Variants of a minibinder against a Gemmatimonadota cupin

The target is a cupin from a Gemmatimonadota bacterium, possibly one domain of a larger protein.

Target sequence: MAAAREARQNGAAAEAGPDVKRFERPDRRLVFEQGSLEAIKVGGRMIGKGSYGPGWKWSRAAGGGGLPAHVGVVLSGRAKARERAGRETDLLPGDCFHLTTATDLRVVGYRPCEILYVSGVEGLMHKLQRQQ

Starting binder sequence: MEDIKLKKAEPYIESDGVEVKAYEFSLKDGEKIDVYIEINRKKKKKKVFVFIETKNGVDKIYEKEYKLN

Predicted complex (target, then binder):
């Protein structure tokens, strides 16, 4: 955290190296109705970024498959996670979440929702890819 | 269930009034992902940084500015 805090505060660009990845040139990109999911492989791990338009929801995009467990941060927009019993939880910009029991995820409002996926993006991509 | 450890910094305000939330995810092999979310209420803007820390240093893998309203 300290080294990253310094880089943020100083405005220093990351030094170029063989392991630098950017979402503008992802290792994998999946496009679907009302959204896209991009992934980069860094340090042996897949990191993802989902960009979802208004009206998007997981259950429609994935064809009724369950929502795989994942860890994410809402970068912008709003979403709701739905539990089996129907309870919904707001996911707001800046929220860090670990969804393990949610059955659906949907964009709320008129703005796109962007989510950074720290863990579990492979499962999400697999299910979405099967529907394309 | 993957072994990812989250460290959430106490939200703080920088000297220019910008509110900051920071998250650090510790990955296997000592790698880390740092997420900074800045809220500038005077300029009605939010900025997000994502860094990855490895043995070779710190790389910024994402930066984007958003409007608050």

Every structure here is modelled, and every statement about binding is a prediction drawn from the modelled interface, not a measurement.

For the F25M/D34G variant, binding to the target probably deteriorates relative to the starting binder, which remains the working design. Binder F25, in strand 3, rests on a hydrophobic patch formed by target V71, V73, C96 and V118, and binder D34, in strand 4, lies against target A4. The variant cannot be placed reliably on the target, so its contacts are unknown. Methionine may fill the patch less well than a rigid ring, and glycine may loosen the strand, but the effects cannot be separated.

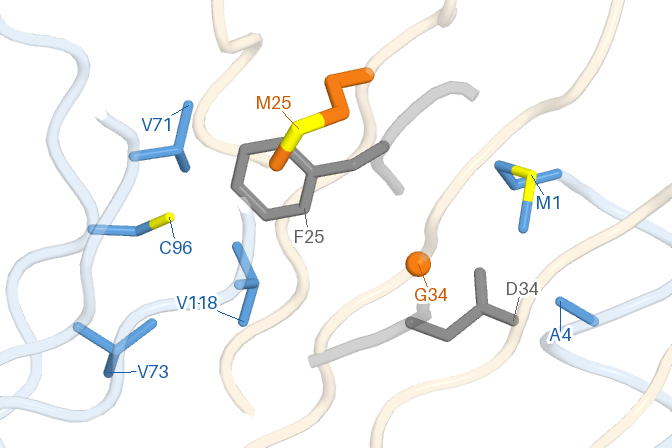
Close-up of binder edits F25M/D34G with target M1, A4, V71, V73, C96 and V118, showing old side chains in gray, new ones in orange and target residues in blue. Dashes in these pictures mark polar contacts in a single prediction; some don't hold up in repeat predictions, and the text doesn't count them.

The E31S/V58K variant is predicted to associate about as readily as the working design, and is not kept. Binder E31, in strand 4, gives up its contact with target G43, and position 58, in strand 6, leaves A3 and A4 of the target's N-terminal helix. Neither replacement finds a lasting partner. Other contacts with target M1 and A4 lapse while binder I33 reaches target V118, so this edge of the interface appears to have some slack.

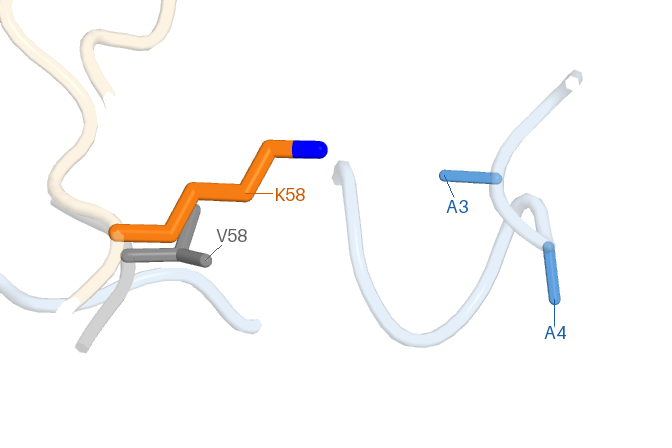
Close-up of binder edit V58K with target A3 and A4.

After Y23F/V50A, the binder is expected to show roughly the same affinity, and the working design stands. At binder position 23, in strand 3, phenylalanine still covers target G94 and C96 but lacks the hydroxyl that bonded to the G94 backbone. In binder strand 5, the shortened A50 only grazes target L116. Neither that hydrogen bond nor the valine's bulk seems essential here.

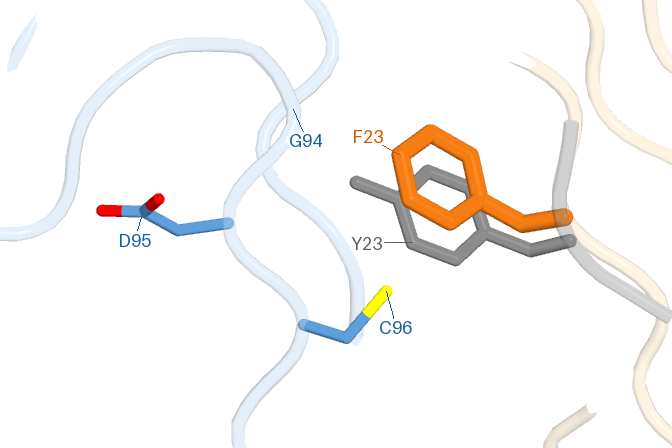
Close-up of binder edit Y23F with target G94, D95 and C96.

By the model's reckoning, the E2A/E24I variant is about as good a binder as the working design, which is retained. Binder E2, in the opening loop, loses its salt bridge to target R45. Isoleucine at binder position 24, in strand 3, drops the glutamate's packing and backbone hydrogen bond with target M1. The binder's own M1 settles against target V71 and H98, and its E14 meets target R5, which may offset the losses.

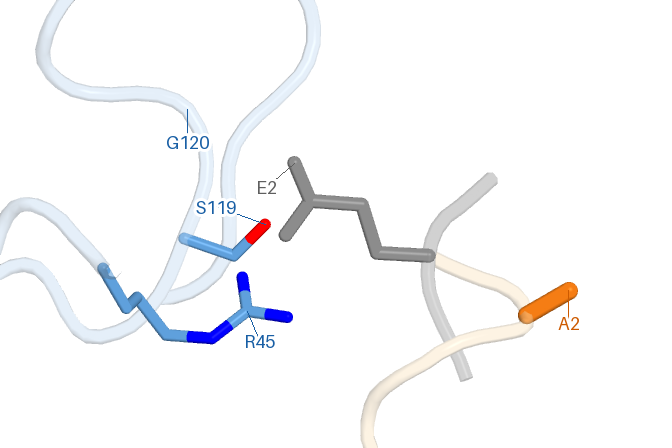
Close-up of binder edit E2A with target R45, S119 and G120.

The E31S/F51E variant brings no clear predicted gain or loss, and is set aside. Binder F51, in strand 5, lies across target A4, A7 and R8, whereas glutamate holds none of them despite the arginine's opposite charge. Binder S31 only brushes target V42 and G43. The binder repositions, with its Y12 and E14 releasing target R8 and its L27, D29 and I61 gaining contacts at target V42, G43 and F23, respectively. The new placement may compensate, so this is weak evidence that the ring is dispensable.

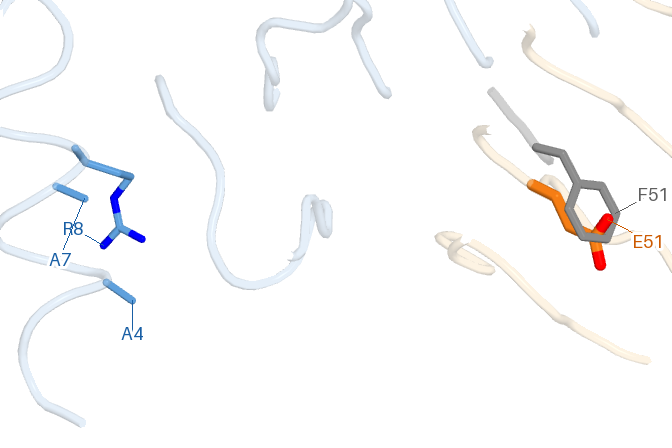
Close-up of binder edit F51E with target A4, A7 and R8.

For the E24M/K60L variant, binding probably weakens, and neither edit is carried forward. Methionine removes the carboxylate that binder E24 offers to the backbone of target M1, and leucine replaces binder K60, a strand 6 residue that only skims target A12. No dependable bound structure emerges. Since E24I was tolerated alongside E2A, losing the glutamate is not a sufficient explanation, and the cause stays open.

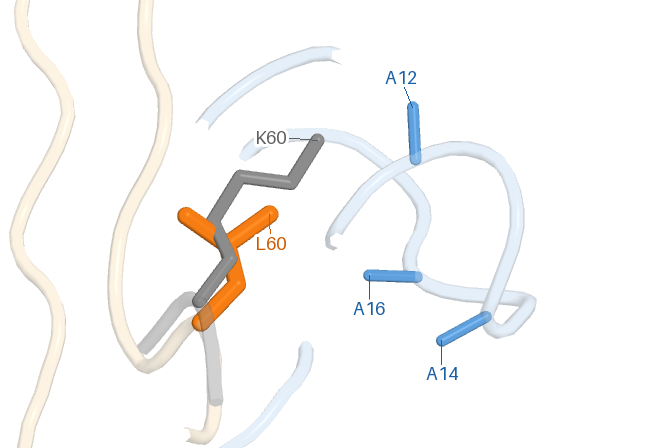
Close-up of binder edit K60L with target A12, A14 and A16.

The K46M/I52V variant is predicted to associate more readily and becomes the working design. Both positions are in binder strand 5. K46 donated a hydrogen bond to the backbone of target L75, whereas M46 lies against target P93, and the smaller V52 keeps the isoleucine's contact with target V42. A flexible nonpolar chain plausibly suits this spot because it covers the proline without the cost of stripping water from a charge, though the two edits share the credit.

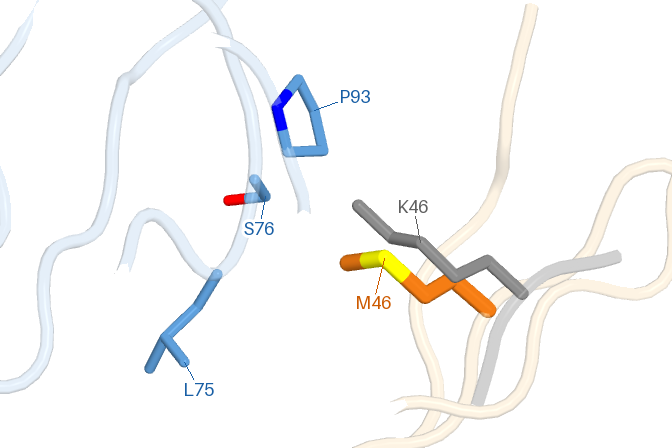
Close-up of binder edit K46M with target L75, S76 and P93.

After L27M/Y36W, the binder should show about equal affinity, so the working design is unchanged. Binder M27, in strand 3, leans on target R45 as the leucine did. In binder strand 4, W36 stays against target R5 and R8 but loses the tyrosine's contact with A4 and its hydrogen bonds to the M1 and R5 backbones. Binder Y12 also releases target R8, while binder K7 reaches target M1. An aromatic face along the arginines may matter more than the hydroxyl.

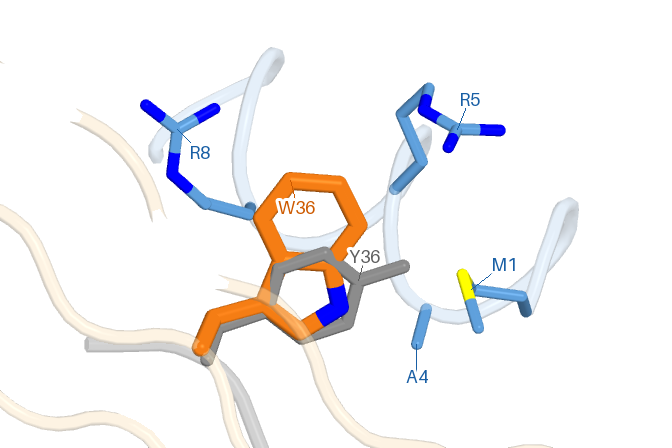
Close-up of binder edit Y36W with target M1, A4, R5 and R8.

By the model's reckoning, the E24V/M46K variant is a weaker binder than the working design, and it is discarded. The restored binder K46 trades target P93 for its old hydrogen bond to the L75 backbone, and binder V24 lets go of target M1. Binder F25 also loses target V71, and a new salt bridge from binder D16 to target R5 evidently does not make up the difference. The result fits a preference for methionine at 46, although E24V may contribute.

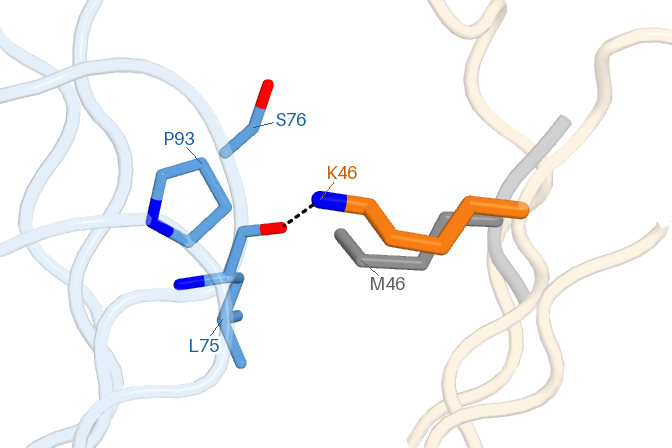
Close-up of binder edit M46K with target L75, S76 and P93.

The K21E/K60R variant is one to drop, with poorer predicted binding than the working design. Binder position 21, in strand 3, sits at the fringe of target G94 with either charge. Binder R60 replaces the lysine's glancing contacts with hydrogen bonds to the backbones of target A7 and G11, while binder K64 loses its salt bridge to target E114. That loss, or an acid placed near target D95, could outweigh the added bonds.

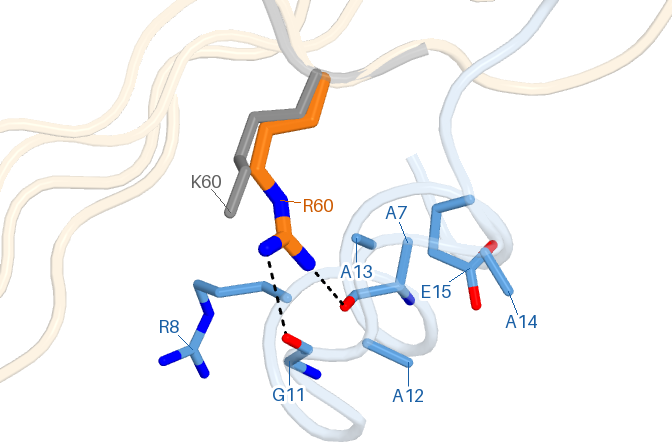
Close-up of binder edit K60R with target A7, R8, G11, A12, A13, A14 and E15.

For the F25W/I37N variant, binding probably deteriorates, and the working design stays. Binder W25 keeps target V71, C96 and V118 but loses V73. In binder strand 4, N37 swaps the isoleucine's nonpolar contact with target G94 for a backbone hydrogen bond. Binder Y23 loses its own bond to G94, and binder K64 comes close to the like-charged target K49. The larger ring may fit the patch poorly, or the amide may be costly to bury beside it.

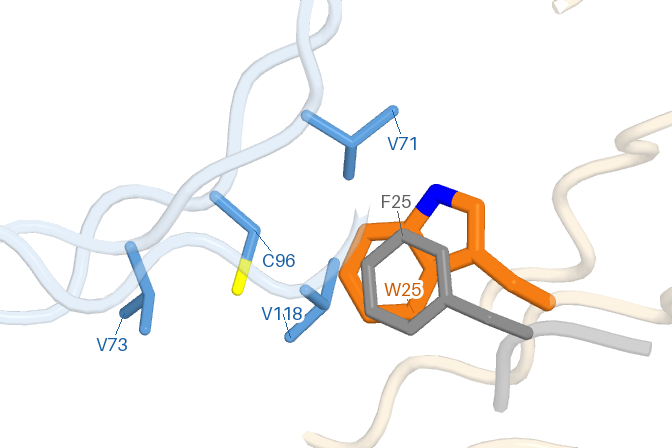
Close-up of binder edit F25W with target V71, V73, C96 and V118.

The A9Q/Y23H variant is predicted to associate far more readily and takes over as the working design. In binder strand 1, Q9 reaches properly onto target M1, which alanine hardly met. Binder H23 stays on target C96 but gives up the hydrogen bond to G94. The binder reseats, so that its K21 bonds to the G94 backbone and forms a salt bridge with target D95, and its I4 meets target H98. Some contacts with target V73, R45 and S119 are lost. Y23F also removed the hydroxyl without a gain, so histidine's smaller size or polarity may be what admits the lysine, with Q9 possibly helping.

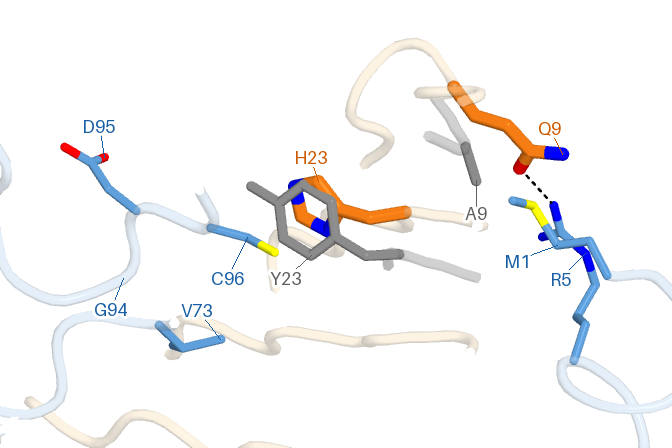
Close-up of binder edits A9Q/Y23H with target M1, R5, V73, G94, D95 and C96.

After H23Y/E31S, the binder is expected to show a large loss in affinity, and the variant is rejected. Binder Y23 reclaims the backbone of target G94, the binder moves, and its K21 loses that bond while its I4 leaves target H98. This supports the idea that tyrosine and lysine compete for G94, and shows that Q9 does not secure the gain regardless of other edits. E31S was tolerated earlier, but binder E31 now pairs with target R45, so losing that salt bridge may also count.

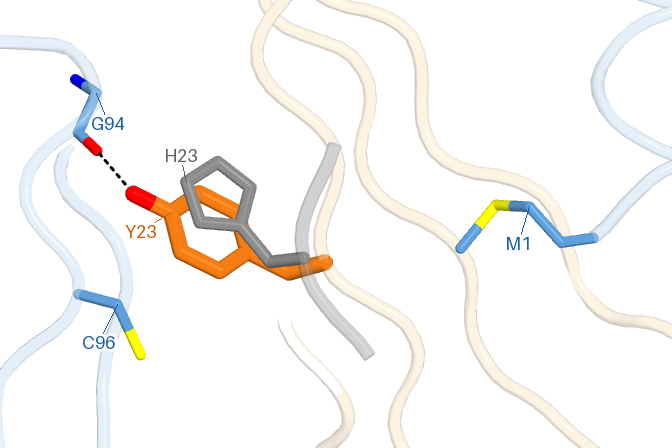
Close-up of binder edit H23Y with target M1, G94 and C96.

By the model's reckoning, the E38A/V58L variant is a much weaker binder than the working design, and is not adopted. Alanine removes the salt bridge from binder E38, in strand 4, to target R8, and binder L58 fails to hold target A3 and A4. The binder slips, with its Y12 and E14 also releasing R8 and its Q9 leaving target M1. Because V58K lost the same alanines harmlessly in an earlier background, E38A is the likelier cause, though it is not tested alone.

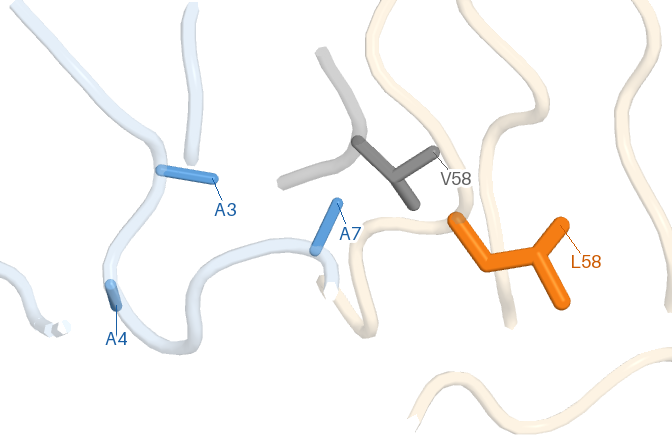
Close-up of binder edit V58L with target A3, A4 and A7.

The E14L/I33L variant is a drop, predicted to bind less well than the working design. Binder E14, in strand 2, forms a salt bridge with target R8, whereas leucine only grazes target R5. Binder L33, in strand 4, makes fuller contact with target V118 than isoleucine did. The placement changes, however, and binder Y12 and V20 leave R8 while binder Q9 leaves target M1. The polar network around R8 seems worth more in this arrangement than the extra hydrophobic contact.

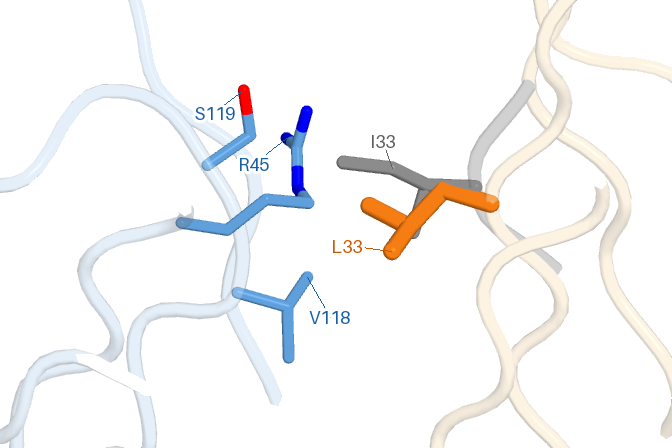
Close-up of binder edit I33L with target R45, V118 and S119.

For the V35I/N56D variant, binding probably improves, and it becomes the working design. In binder strand 4, V35 touched target C96 and V118, while I35 rests on V118 alone. Binder position 56, in a loop, has no consistent target partner before or after. Binder I4 gains a backbone hydrogen bond with target H98. The larger side chain may adjust the fit against the target's sheet, but the contacts at the edited positions do not explain the gain.

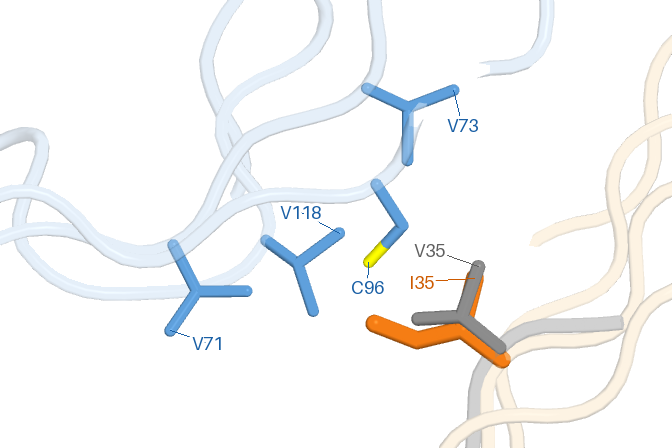
Close-up of binder edit V35I with target V71, V73, C96 and V118.

That variant is the best design overall. It carries A9Q, Y23H, V35I, K46M, I52V and N56D, has a confidently modelled interface, and is predicted to bind far better than the starting binder.

Final binder sequence: MEDIKLKKQEPYIESDGVEVKAHEFSLKDGEKIDIYIEINRKKKKMKVFVFVETKDGVDKIYEKEYKLN

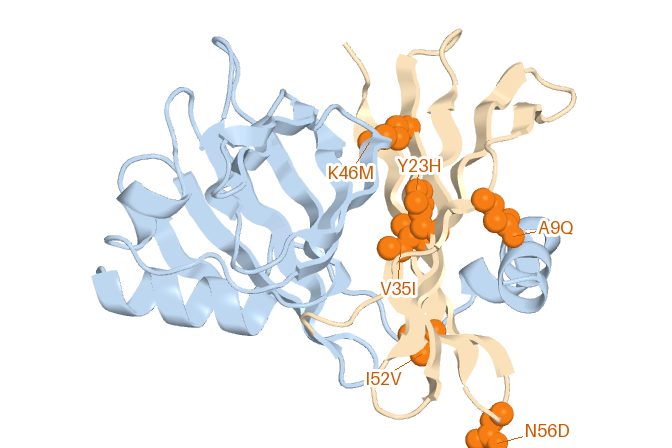
The final complex, with the target in pale blue, the binder in pale orange and side chains that differ from the start as orange spheres.

The predictions favor nonpolar cover for the target's sheet around V71, V73, L75, C96, H98 and V118. The binder supplies it with phenylalanine at 25 and aliphatic side chains at 4, 6, 35, 37 and 50, plus methionine at 46, which ends up against target L75. Beside that surface, they favor a compact histidine at binder 23 and a lysine at 21 that can reach target G94 and D95, with glutamate at 31 facing target R45.

On the target's N-terminal helix, the predictions favor surrounding R8 with the binder's acids E14 and E38 and its aromatic rings at 12, 36, 49 and 51, while binder Q9, E24 and E53 hold target M1. They argue against replacing either R8-facing acid with a nonpolar residue in the final arrangement, restoring tyrosine at binder 23 or lysine at 46, and changing binder F25 or K60, although all of these judgments rest on paired edits. An added hydrogen bond is not enough by itself, since the variants that gain one at binder 23, 37, 46 or 60 are all predicted to bind less well.